# Mutating a minibinder against the repressor YvoA

The surface covered by the starting binder lay mainly on the helices of YvoA, an HTH-type transcriptional repressor, where hydrophobic side chains sat among charged ones. The binder had 63 residues and two helices.

Target sequence: MTSMTNATAIALQKSNVSRYIQLAGLFRRRIETGEWDIGAKIPTVKELAEQCGVATMTIRQALDIIEGEGLIERYRAKGTFVVERPNRDLWCEVKTDWSGLLIARDNATIDILGDERGVMLPRRESDIGRPAPSYRHLKRRHSRAGAPFMIGDVYVDERISPLIPDESYSRITAMRIAHDLPGHTIEDAVQIVTIGSADLETATELNVSIGDPIAKVQRIAVDQHGDIVLLANGIYRGDMMKIEVKLR

Starting binder: GPAIDRLDAMLQEYIRQAREAKRYLRENPGGPEAERVRQILAFLRFLIGATSRIIEELIARAQ

Predicted structure:
Amino acid sequence: MTSMTNATAIALQKSNVSRYIQLAGLFRRRIETGEWDIGAKIPTVKELAEQCGVATMTIRQALDIIEGEGLIERYRAKGTFVVERPNRDLWCEVKTDWSGLLIARDNATIDILGDERGVMLPRRESDIGRPAPSYRHLKRRHSRAGAPFMIGDVYVDERISPLIPDESYSRITAMRIAHDLPGHTIEDAVQIVTIGSADLETATELNVSIGDPIAKVQRIAVDQHGDIVLLANGIYRGDMMKIEVKLR
Amino acid sequence: GPAIDRLDAMLQEYIRQAREAKRYLRENPGGPEAERVRQILAFLRFLIGATSRIIEELIARAQ
């Protein structure tokens, strides 16, 4: 049995929602770190209530979250078992602020899968900016530790793309490319995230199953003239994505 | 606060729907809708984890 720390005092703040959310976080971290390994039988509701110093209802509410997330399964008369590990270490964080979008990922590689000229923008999820007459389209695959986690489609205004060294497309993020464009200032930008499921092409490209959860992220950058200088579509594996939203 | 309560209500709704999806799959493992229901369940599992983490962050910042 794992020794209780002062986590009980920290986890058991003011409200009932606060208590079971914090306990769910604690239990998730136990699964993540391997304190509760895949296949392990976790303590009973009564045992957890005693260990954490809370009512059994609070433990049930926390376990409902973990079960709903797919990390544990309850078997009548047999107990509760860990069935999946949270995949936090492989998550690709989707930044929600400009400065975070400019930072290159040190442990990721970018492979160019396609390079086409003279194309039109794909469907936009936002009406900001005016489309340019034509775009250069680069299809990119982002990998970490040899595993693909994102497929990207970058569209750069063809009047501007000659100003970008070709090696940049395999070295830096699309938003960094837009930010660094000579003679252009990004005056407006938007990021739209949509949850979806992998179709056949996406499943093949990301090495996942058809229907697995994915996040679709569209980013649009508009320069000082009102022109869309860059549009980037990213498709991320849902099990490898983190969305951080700062609410203060 | 009110924001946390609204997000918790959404979280509980996602959990309820995930349970319904799991029950359907247990009762109809090879049914014609089973693959579609697995897709829905995968989305719900993601939403539950994401929403739970957002609420946890809000609680930490309110302290």

All structures and outcomes described here were computed, not measured. Each variant was compared with the working design, the best so far, which at first was the starting binder.

## Q to K at position 63

The binder carrying this mutation was predicted to match the working design. Its terminal Q63 had only grazed target S18 and Q22, and lysine made no steady contact, so little was at stake.

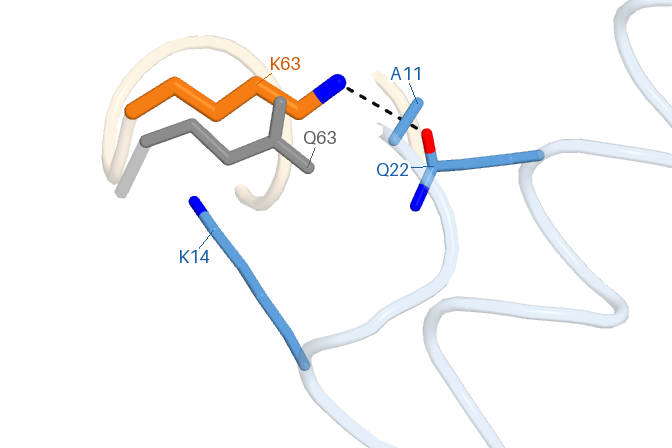
Q to K at position 63 near target A11, K14 and Q22, with the old side chain gray, the new one orange and target residues blue. Throughout, dashed lines are the polar contacts of just the one model drawn; the description keeps to bonds found in a majority of the models.

## S to T at position 52

This mutation seemed to hurt predicted binding. In helix 2, S52 had hydrogen-bonded to target R28, whereas threonine packed against target I21 and I65. The binder shifted, losing contacts that included its E56 salt bridge to target R29. The site may have had little room for an added methyl group.

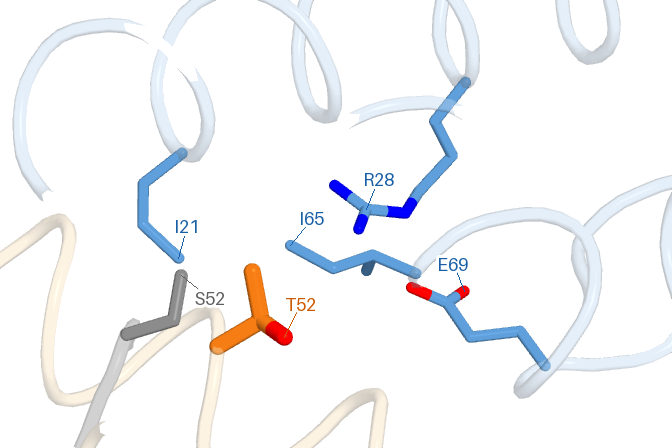
S to T at position 52, with target I21, R28, I65 and E69.

## F to N at position 46, I to P at 59, R to K at 61

With these helix 2 mutations, the working design was expected to remain the better binder. The variant could not be placed reliably on the target. F46 had touched target M241, I59 had lain against target S18, I21 and Q22, and R61 had no stable partner. Proline disrupts helices and asparagine removes hydrophobic surface, but no mutation was tested alone.

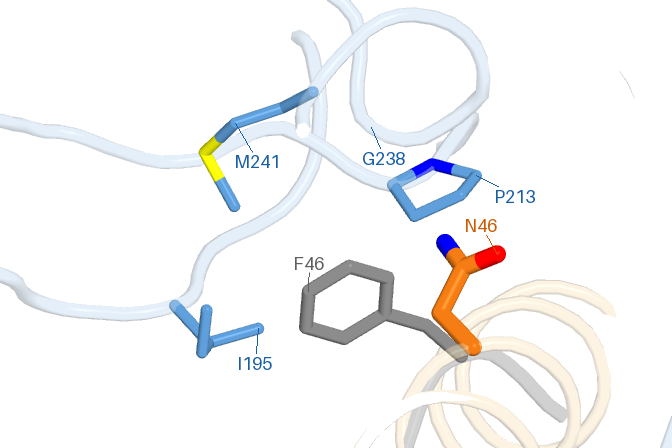
F to N at position 46, overlaid on the earlier pose near target I195, P213, G238 and M241.

## R to Y at position 45

The predicted result was neutral. R45, in helix 2, had packed against target E69 and G70; tyrosine did likewise and added G68, while binder K22 lost its salt bridge to target E73. Positive charge appeared dispensable at position 45.

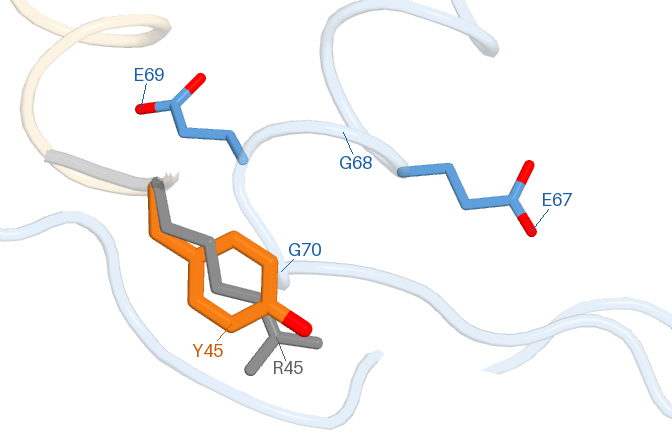
R to Y at position 45, with target E67, G68, E69 and G70.

## D to E at position 5, Q to M at 17, I to V at 48

Together, these mutations strengthened the modelled interface, and the variant became the working design. Positions 5 and 17, in helix 1, had no steady target contact before or after. In helix 2, V48 kept isoleucine's contacts with target G68 and E69 and added I65. The smaller side chain may have let the helix settle closer, though the gain could not be assigned to one mutation.

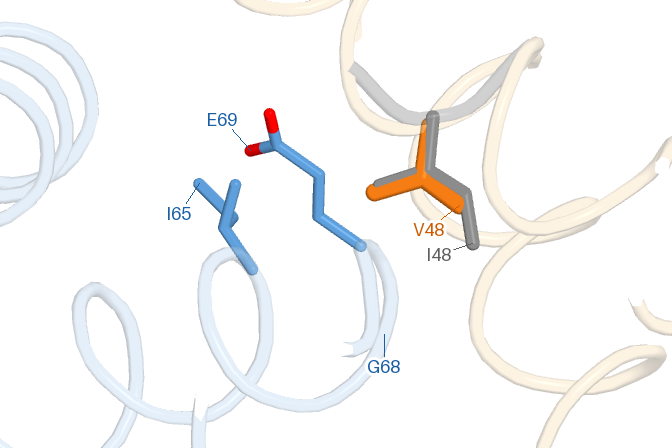
I to V at position 48, with target I65, G68 and E69.

## R to M at position 61

This variant was predicted to bind about as well as the working design. Near the end of helix 2, R61 had only brushed target N207, and methionine found no partner, so losing the charge probably cost little.

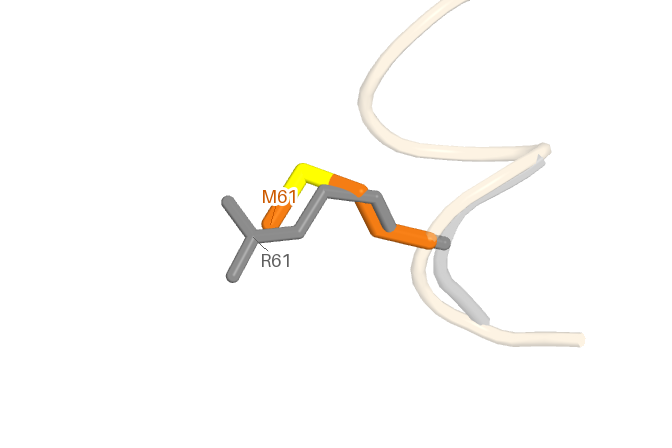
R to M at position 61, with no target residue close enough to draw.

## E to R at position 57

The mutation seemed to leave predicted binding unchanged. Neither side chain at this helix 2 position engaged the target steadily, which probably explained why reversing the charge was tolerated.

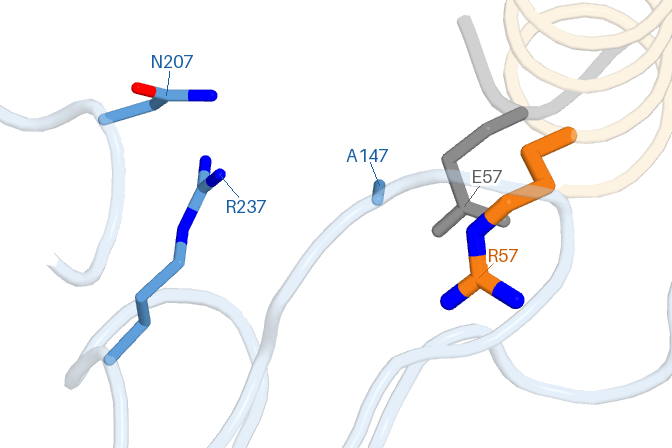
E to R at position 57, with target A147, N207 and R237.

## E to N at position 57

With asparagine here, the working design was again expected to be matched. The neutral amide also lacked a lasting contact, suggesting that charge mattered little at this position in this design.

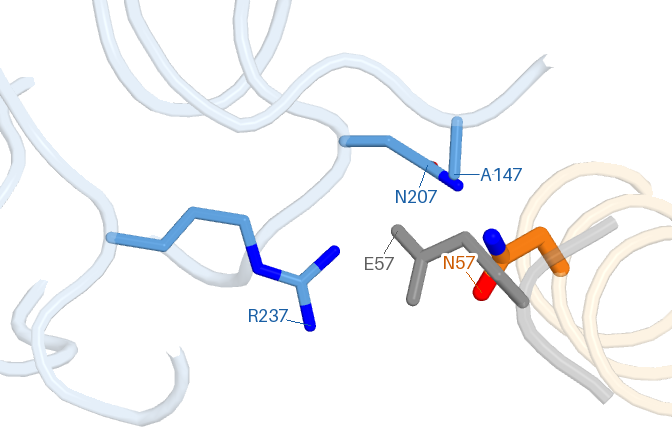
E to N at position 57, with target A147, N207 and R237.

## F to I at position 46, S to Y at 52, E to S at 57

The combination was a predicted setback. F46 had by then no steady contact, while I46 reached target L90; position 57 stayed unengaged. Y52 packed against target I21, A24, R28 and I65 but gave up serine's hydrogen bond to R28. As with threonine, binder D8 lost its packing on target Y20. That parallel implicated position 52 without isolating it.

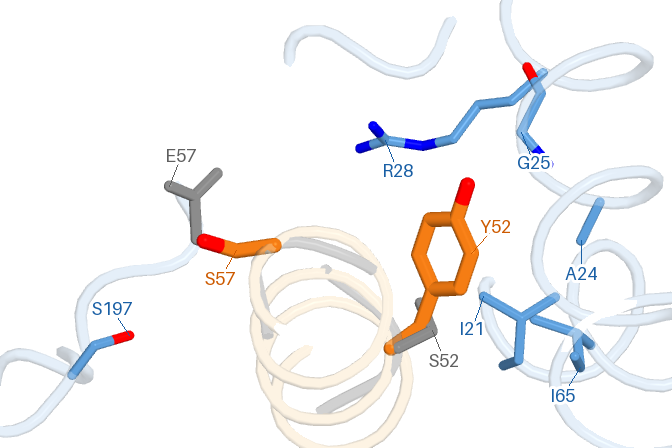
S to Y at position 52 and E to S at 57, with target residues including I21, A24, R28 and I65.

## Q to Y at position 12

The modelled interface grew stronger, and this mutation was carried forward. In helix 1, Q12 had grazed target Y20, and tyrosine made no steady contact, so direct interactions did not explain the gain. The binder shifted, bringing its R6 into a salt bridge with target D239 and its L7 against the same residue, while D8 and I59 lost packing on target Y20 and Q22, respectively. The benefit may have come from this repositioning.

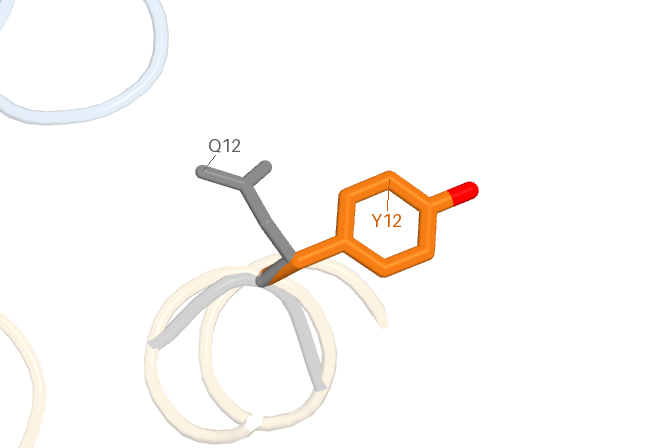
Q to Y at position 12, with no target residue close enough to draw.

## R to M at position 19

This variant matched the working design in predicted binding. R19, in helix 1, had formed a salt bridge with target D64; methionine instead rested against target E67. The new packing may have offset the lost ion pair.

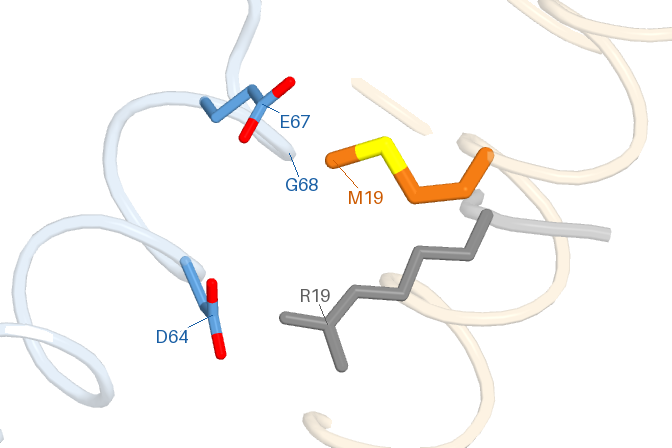
R to M at position 19, with target D64, E67 and G68.

## A to M at position 50, R to L at 53, I to K at 55

These helix 2 mutations seemed to hurt predicted binding severely, and no reliable pose emerged. A50 had packed against target I195, and I55 against target I21. R53, though close to the like charge of target R28, had formed a salt bridge with target E69 and a hydrogen bond to the backbone of target N87. Crowding, lost polar bonds or a charge against a hydrophobic partner could each have contributed.

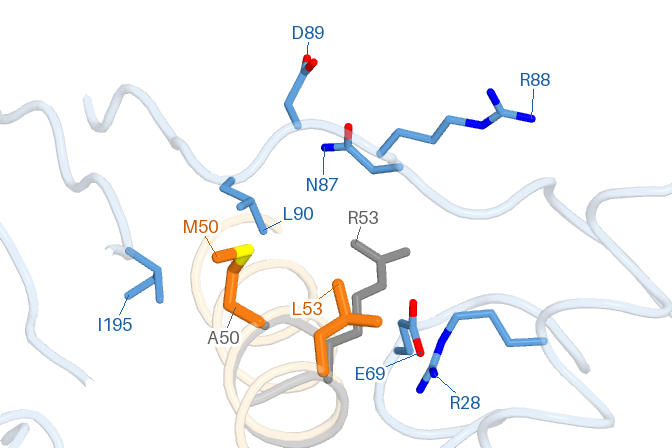
R to L at position 53 and A to M at 50, overlaid on the earlier pose near target R28, E69, N87 and I195.

## M to H at position 10

With histidine here, the variant was expected to outperform the working design, and so replaced it. In helix 1, M10 had packed against target D239 and M241, whereas H10 lay against target K242. Binder R6 traded its salt bridge to D239 for a hydrogen bond to that residue's backbone, and binder R53 and L58 gained packing on target L90 and D239, respectively. A compact, polar ring may have suited this charged loop better.

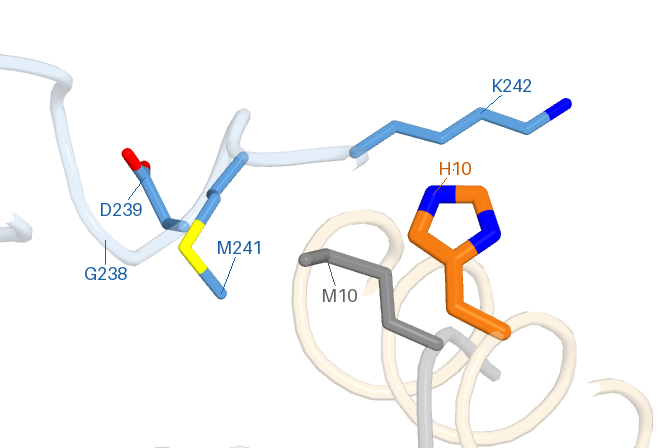
M to H at position 10, with target G238, D239, M241 and K242.

## F to K at position 43

The predicted result was a large setback. F43, in helix 2, had nestled among target V94, V193, I243 and V245. Lysine merely grazed target D106, and the binder shifted, losing the contacts of its R6, L7 and H10 with target D239 and K242. Burying a charge in that hydrophobic cluster was probably too costly.

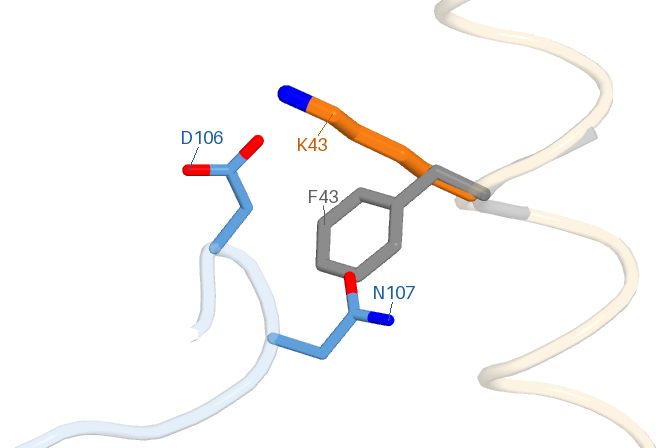
F to K at position 43, with target D106 and N107.

## L to F at position 44

The modelled interface weakened. Both side chains at this helix 2 position packed against target V245, but binder M17 moved from V245 to target L247, and binder V37 lost contact with L247. The larger ring may have crowded its neighbors.

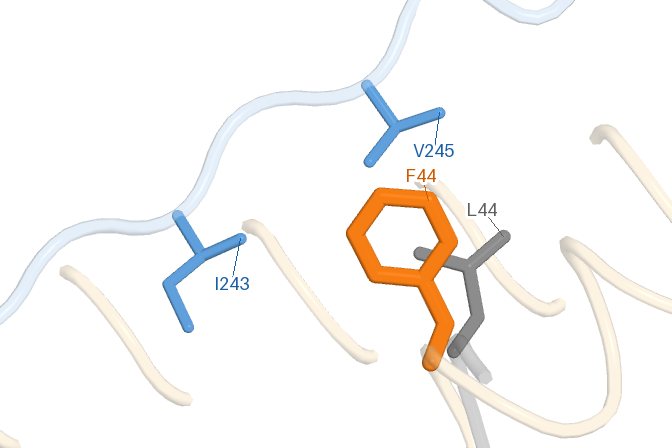
L to F at position 44, with target I243 and V245.

## I to A at position 15

This variant was predicted to underperform the working design. I15, in helix 1, had packed against target I65, which alanine was apparently too short to reach. Binder R19 also lost its salt bridge to target D64.

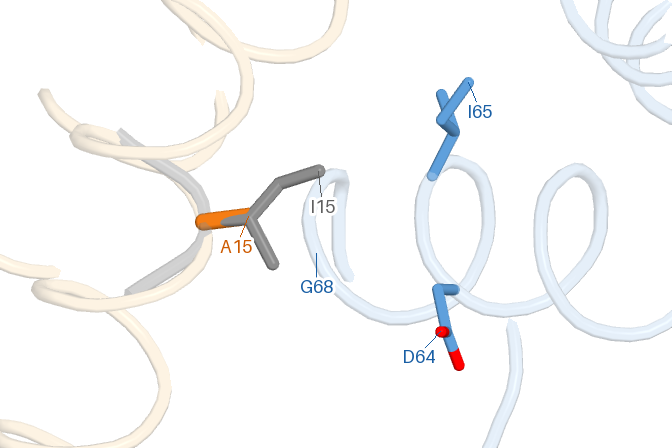
I to A at position 15, with target D64, I65 and G68.

## The final design

The best design carried five mutations: D to E at position 5, M to H at 10, Q to Y at 12, Q to M at 17 and I to V at 48. It was predicted, with a confidently modelled interface, to bind far better than the starting binder.

Final binder: GPAIERLDAHLYEYIRMAREAKRYLRENPGGPEAERVRQILAFLRFLVGATSRIIEELIARAQ

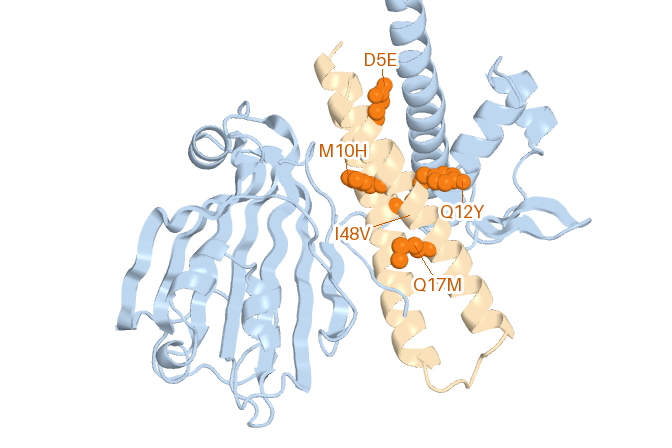
The final complex, with the target pale blue, the binder pale orange and the mutated side chains as orange spheres.

## What the predictions favored

The predictions favored a binder spanning two regions of YvoA. On the target's helices, binder L11, I15 and V48 covered I65, while binder I55 and I59 covered I21. Beside these hydrophobic contacts, a small serine at position 52 hydrogen-bonded to target R28, and binder R53 and E56 made salt bridges.

In the second region, the hydrophobic ring of binder F43 lay among target V94, V193, I243 and V245. Leucine was preferred to phenylalanine at position 44, and histidine to methionine at position 10, beside target K242. Tyrosine at position 12 was favored despite lacking a steady contact.

Positions 19, 45, 57, 61 and 63 tolerated the single substitutions tried. The predictions argued against lysine at position 43, added bulk at 44 or 52, and shortening the side chain at 15. Proline at 59 and the changes at 50, 53 and 55 also warranted caution, although they were tested only in combinations.